User: The target is an HNH nuclease domain-containing protein.

Target sequence: MNSVEIWKDIEGYEGIYQVSELGRVRSLDREDAQGRRRKGRVLAGRDDGHGYHTVALYRYGNAKNWLIHRLVAKAFLDNPSNLPEVNHKDENKANNAVSNLEWCTAFYNNTYNGRHKRAGKRIAKALGRPIYVVSGSGHRYYFESAKKAAEILELKRQGVSKCFRGECKQHHGFTFEWAV

Starting binder: ETEEEREERYRREDMARFKRIAKRLGAYMKEQGASPEVMAKFDALVKEYVAAGVEGNIDEIINIFLAQVAAIQ

This is the structural model for those sequences.
Amino acid sequence: MNSVEIWKDIEGYEGIYQVSELGRVRSLDREDAQGRRRKGRVLAGRDDGHGYHTVALYRYGNAKNWLIHRLVAKAFLDNPSNLPEVNHKDENKANNAVSNLEWCTAFYNNTYNGRHKRAGKRIAKALGRPIYVVSGSGHRYYFESAKKAAEILELKRQGVSKCFRGECKQHHGFTFEWAV
Amino acid sequence: ETEEEREERYRREDMARFKRIAKRLGAYMKEQGASPEVMAKFDALVKEYVAAGVEGNIDEIINIFLAQVAAIQ
């Protein structure tokens, strides 16, 4: 972990959990209810089934799931107007760096960059065509079909299809291009 | 389930997922005609990841891994 990453306490979890400006969440070294020391760690988290990253945070013996992009925004971005939602500026839900986030209204979020119109667009295409799976760094890896790529990389075929239909910006951090 | 137990379960799940993906990708590379030199570099890379363990978000780790595999071809 680079030493220049900035971390802040998560509201309601001060001294227990922190969130970074890059969208990481960590538990801190602490004592449990039995007085035993517990070593902190960066939490792995999970996808909520819709591309949003979540973490489970524990306090008073209870776990609660939290959306990471909201934790980042609450920690690092002022919200004097108490706006209800957080938008990903590059439309990549995996990119939870604070520089990519903004507080917004539901209307703004729904209509951002024409996304509401793109979400209705249909790409009636078989998943048997060759594709490139494109990493976040822009490296492209050829697969003979979206079906094969999904099998090898443990992606959901519907997630890949949604990306081609313009309904999602990315799936598991990848973007997708037709190879032919 | 405690936080520690949950995170340990996640780590095991994520490592198993990485290993499955690496195995499938290696087989696919051979099927596509990857040279023994390329396969040796791939195998070394896989060993590096397994030895380092899975810390943090597995999607980011797999993303970086695939980019590195693409670069050795």
């Amino acid at each position: 972990m680079n030493s220049v990453e900035i971390w802040k306490d998560i509201e309601g979890y001060e001294g227990i959990y922190q969130v970074s400006e890059l969208g990481r969440v960590r538990s801190l070294d602490r004592e449990d209810a039995q007085g035993r020391r517990r070593k902190g760690r960066v939490l792995a988290g999970r996808d909520d089934g819709h591309g949003y990253h979540t973490v489970a945070l524990y306090r008073y013996g209870n776990a609660k799931n939290w959306l990471i992009h909201r934790l980042v925004a609450k920690a690092f971005l002022d919200n004097p107007s108490n706006l209800p939602e957080v938008n990903h500026k590059d439309e990549n839900k995996a990119n939870n760096a604070v520089s990519n986030l903004e507080w917004c209204t539901a209307f703004y979020n729904n209509t951002y960059n024409g996304r509401h119109k793109r979400a209705g667009k249909r790409i009636a295409k078989a998943l048997g065509r060759p594709i490139y799976v494109v990493s976040g760094s822009g490296h492209r890896y050829y697969f003979e079909s979206a079906k094969k790529a999904a099998e090898i990389l443990e992606l959901k075929r519907q997630g890949v299809s949604k990306c081609f239909r313009g309904e999602c910006k990315q799936h598991h951090g990848f973007t997708f291009e037709w190879a032919v | 389930e405690t936080e520690e137990e949950r995170e340990e379960r996640y780590r095991r799940e994520d490592m198993a997922r990485f290993k499955r993906i690496a195995k499938r990708l290696g087989a696919y590379m051979k099927e596509q005609g990857a040279s023994p030199e390329v396969m040796a570099k791939f195998d070394a890379l896989v060993k590096e990841y397994v030895a380092a363990g899975v810390e943090g978000n597995i999607d980011e780790i797999i993303n970086i891994f695939l980019a590195q595999v693409a670069a050795i071809q």

All structures and binding outcomes here are computed, not measured.

The first candidate carries E13D, L25F and D59E. Binder E13 forms a salt bridge with target R46, L25 rests against target Y141, F143 and I152, and D59 hydrogen-bonds to target H172. Keep, cut, or indifferent?

Reply: Cut; predicted binding worsens sharply, with no reliable placement on the target. Phenylalanine may crowd leucine's hydrophobic patch, but the altered reach of either acid could also matter. The start remains the reference.

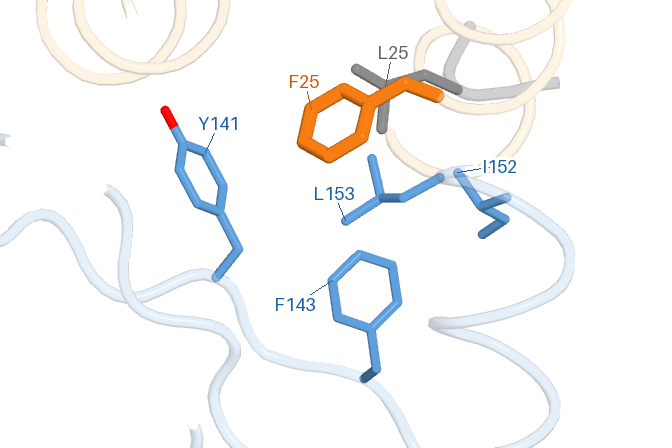
L25F beside target Y141, F143 and I152, with the old side chain gray, the new one orange and target residues blue. Dashes in these pictures mark polar contacts in a single prediction; the discussion ignores those that don't recur across predictions.

User: Next, L25F comes with N63K. Binder N63 touches target S135 and F174 and hydrogen-bonds to the backbone of G136 and G173. What happens to the interaction?

Reply: It is predicted to loosen greatly, leaving no dependable bound structure. Lysine probably cannot reproduce the compact amide's hydrogen bonds, though L25F may share the blame.

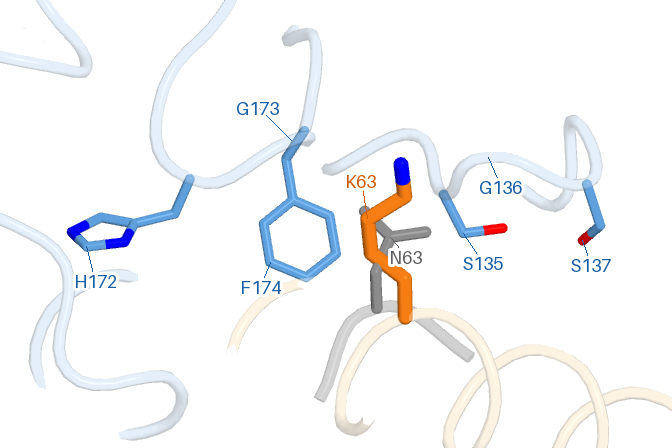
N63K with target S135, G136, G173 and F174.

User: Predict engagement with R17K and E60L. Binder R17 bonds to both the charge and the backbone of target E154; E60 has no stable partner.

Reply: Probably no real change, so the reference stays. K17 merely touches E154, and L60 finds no partner. Binder R20 and R24 also pair with E154, which may make one salt bridge dispensable.

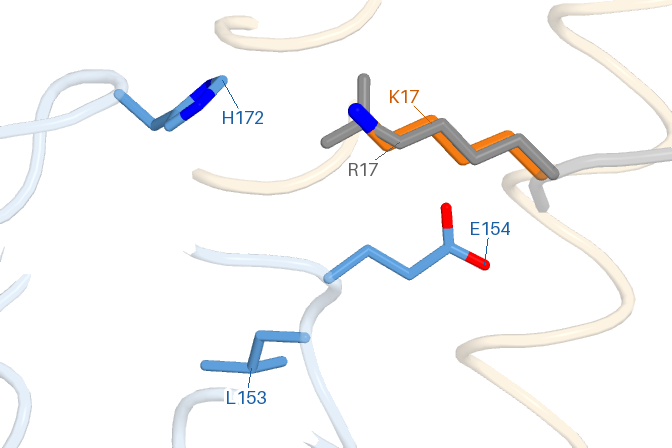
R17K with target L153, E154 and H172.

User: Give me a call on E13M and A67I, which replace the binder's partners for target R46 and H139, respectively.

Reply: Cut; modelled binding worsens. M13 loses the salt bridge. I67 keeps H139 and its backbone bonds to target Y141, but binder L25, Y28 and N63 each lose a contact. Extra bulk at 67 may nudge the helices out of position.

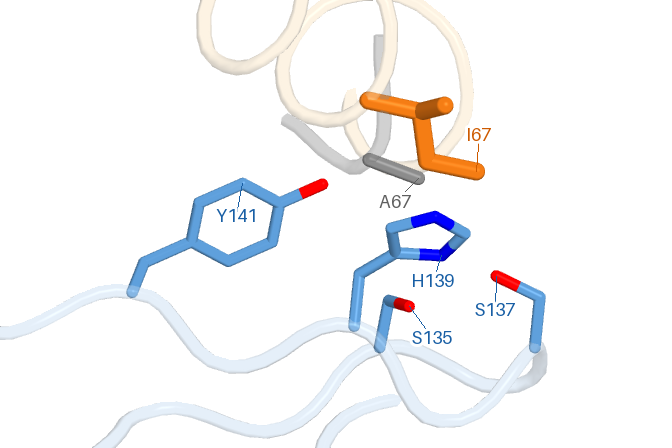
A67I with target S137, H139 and Y141.

User: Say what R24K and Q73W do. Binder R24 lies against target I152 and pairs with E154, while the terminal Q73 hydrogen-bonds to target Y141.

Reply: They loosen the predicted interaction severely, and no trustworthy pose emerges. Lysine keeps the charge but lacks arginine's broad, flat tip, and tryptophan replaces a flexible amide with a bulky ring. Either could be responsible.

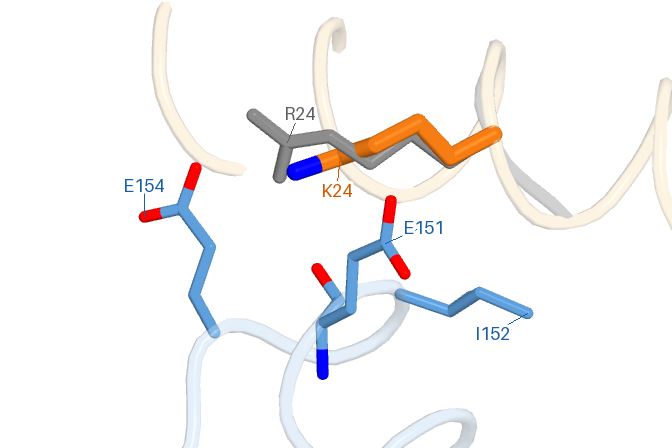
R24K overlaid on the reference pose, with target E151, I152 and E154.

User: How does engagement respond to E3A, A67S and A70L? Binder E3 contacts target Y17, S27, R30 and Y58, A67 touches target H139, and A70 only grazes H139 through Y141.

Reply: It probably stays level, and the reference stands. A3 loses those contacts and nearby R6 and E7 shed some too, while S67 hydrogen-bonds to H139 and L70 meets Y141. The gains may offset the losses, or the binder's N-terminus may contribute little.

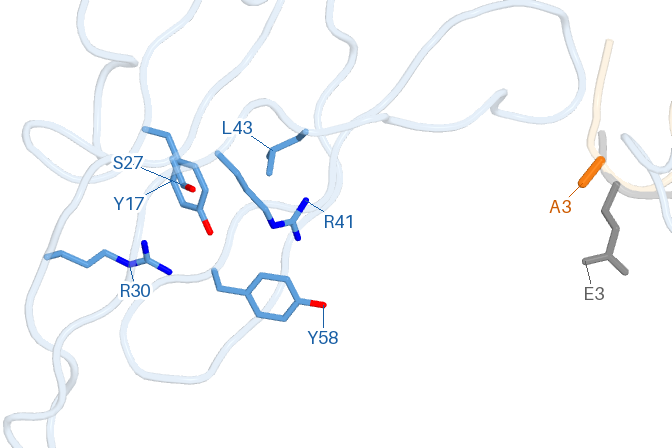
E3A with target Y17, S27, R30 and Y58.

User: Keep, cut, or indifferent on I21L and A70D? Binder I21 sits against target L153 and E154, and A70 skims target Y141.

Reply: Cut; predicted binding falls steeply, without a credible docking position. Leucine's different branching may fit poorly, or aspartate may put a charge uncomfortably near the Y141 ring.

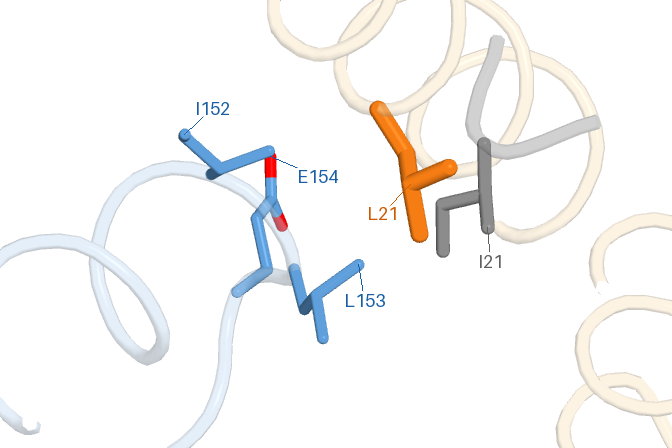
I21L with target I152, L153 and E154.

User: What do E1K, D59F and A67L do to the interaction? Binder E1's backbone bonds to target Y58, D59 bonds to target H172, and A67 touches target H139.

Reply: They loosen it in the model. K1 loses its contact, and F59 lies against target L155 and H172 without the hydrogen bond. L67 touches target S137, and its backbone bonds to Y141. Binder L25 loses both aromatic partners, suggesting that the added bulk disturbs the central packing.

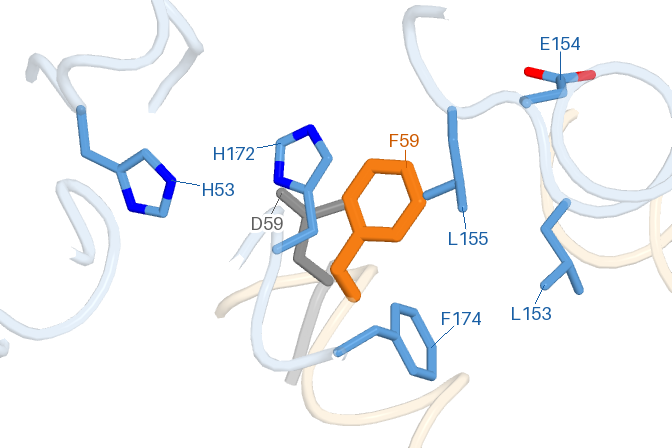
D59F with target L155, H172 and F174.

User: Predict the consequence of E3S and L66N. Binder E3 has its contacts around target Y17 and R30, and L66 nestles against target V133, Y141 and F174.

Reply: Probably far weaker engagement, with no well-defined complex. Since losing E3 is tolerated in the E3A candidate, the likelier cause is L66N, which puts a polar amide on a hydrophobic patch.

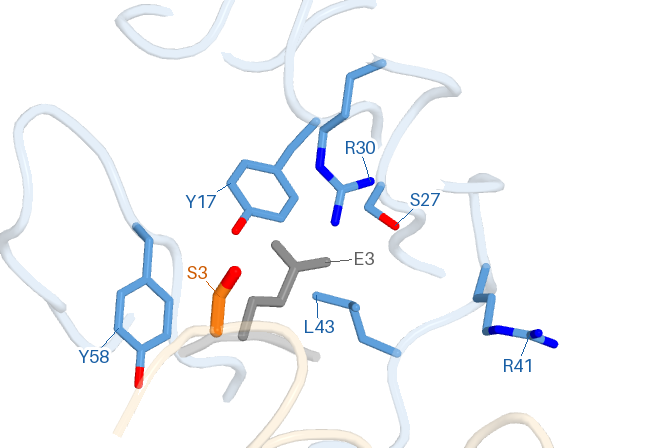
E3S with target Y17, S27, R30 and Y58.

User: Your call on D59Y and A70Y? Binder D59 bonds to target H172, and A70 brushes target Y141.

Reply: Cut; computed binding worsens. Y59 trades the H172 hydrogen bond for bonds to the backbone of target L153 and E154, and Y70 rests on Y141, while binder E3 and E7 lose contacts. The new contacts may not repay the loss of aspartate's bond to histidine.

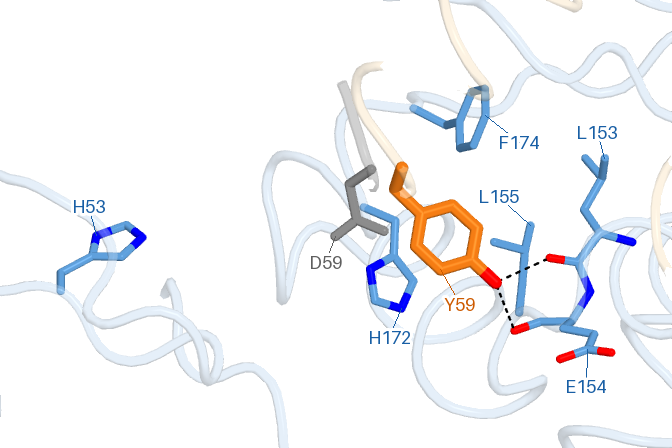
D59Y with target L153, E154, L155 and H172.

User: Say what I21V and M29Y do. Binder I21 contacts target L153 and E154, while M29 is just within reach of target Y141.

Reply: They greatly loosen the predicted interaction, and the binder has no convincing pose. Both replacements of I21 appear in poorly scoring candidates, hinting that its exact shape matters, though Y29 could instead crowd Y141.

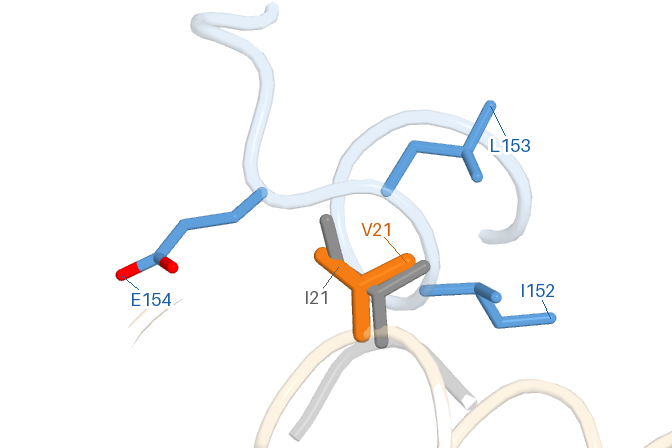
I21V with target I152, L153 and E154.

User: Predict engagement with E1Y and E7W. Binder E1's backbone bonds to target Y58; E7 lies along target R41 and L43 and bonds to the backbone of A44.

Reply: Probably stronger engagement, and this becomes the reference. The pose shifts, neither new residue holds a lasting target contact, and binder E3 lets go of target Y17 and S27. The contacts don't explain the gain, but they suggest this N-terminal grip is unnecessary.

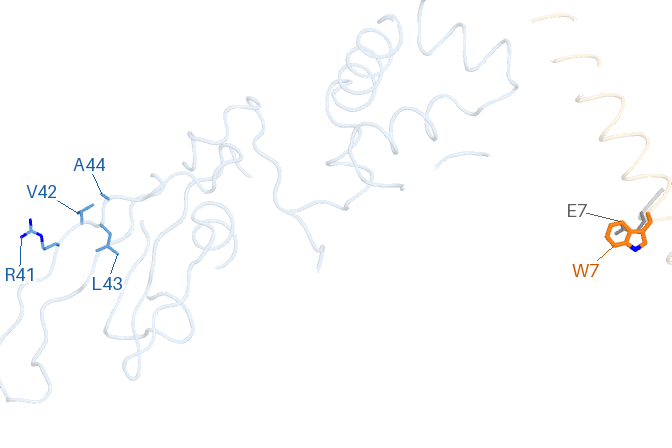
E7W with target R41, V42, L43 and A44.

User: Keep, cut, or indifferent on D14N, V54G and A71E? In the new reference, none of these binder residues consistently touches the target.

Reply: Keep; predicted binding improves, so all three join the reference. E71 touches and hydrogen-bonds to target H139, and binder R17 adds packing against target E154. N14 and G54 remain without partners. The acid–histidine pairing is a plausible cause, though no candidate isolates it.

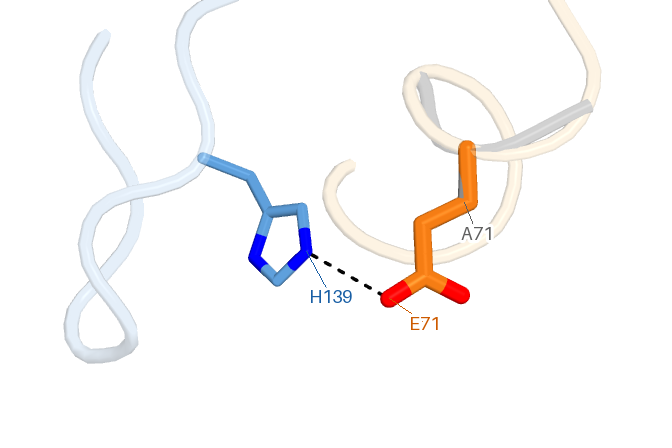
A71E with target H139.

User: What do R17E, R24Y and N63L do to the interaction? Both binder arginines pair with target E154, and N63 bonds to the backbone of target G136 and G173.

Reply: They are expected to loosen it drastically; no bound arrangement is reliable. E17 would repel E154, Y24 cannot form a salt bridge, and leucine's side chain cannot hydrogen-bond. All three may contribute.

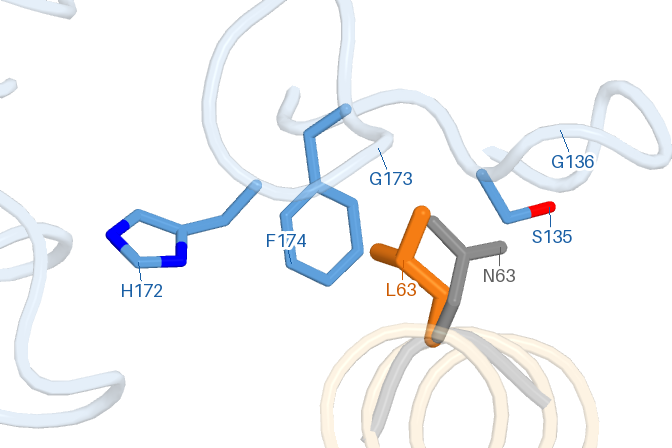
N63L overlaid on the reference pose, with target S135, G136, G173 and F174.

User: Predict the consequence of D59E and L66Y. Binder D59 bonds to target H172, and L66 fits against target V133, Y141 and F174.

Reply: Probably much weaker engagement, with no secure pose, so the reference is unchanged. Tyrosine may be too large for leucine's site, and glutamate may overreach H172.

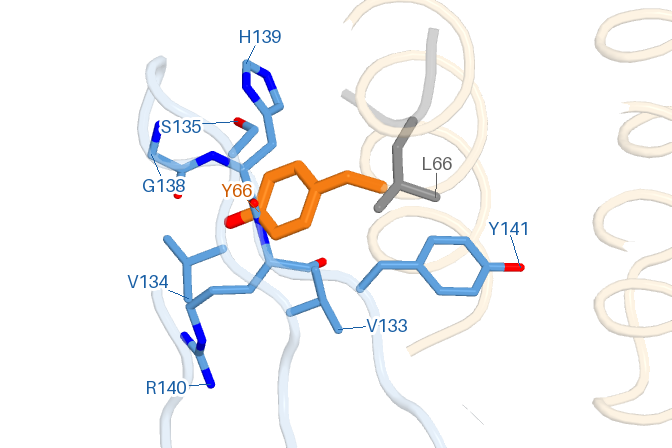
L66Y overlaid on the reference pose, with target V133, S135 and Y141.

User: Which design is best overall, and what does this target want?

Reply: The best carries E1Y, E7W, D14N, V54G and A71E. Its predicted binding is far better than the start's, and its interface is modelled with confidence.

Final binder: YTEEERWERYRRENMARFKRIAKRLGAYMKEQGASPEVMAKFDALVKEYVAAGGEGNIDEIINIFLAQVAEIQ

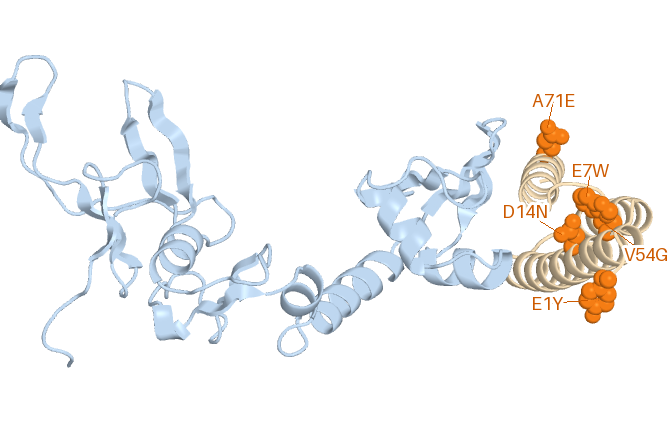
The final complex, with the target pale blue, the binder pale orange and mutated side chains as orange spheres.

The predictions favor two helices covering the target's C-terminal region, with no steady contacts needed before binder position 17. Mutations always come in groups here, so preferences at single positions are inferences.

At the center, they favor the binder's aliphatic I21, L25 and L66, supported by Y28, I62 and V69, over target V133, Y141, F143, I152, L153 and F174. Around that patch they favor specific polar partners: binder R17, R20 and R24 for target E154, the short acid D59 for H172, N63 for the G136 and G173 backbone, E71 for H139, and Q73 for Y141. Lysine appears tolerable at 17, and position 67 seems to suit a small residue, alanine or serine.

The predictions argue against aromatics at 25, 59 or 66, a polar amide at 66, bulk at 67, reshaping I21, replacing N63, and stripping away the positive charge facing target E154.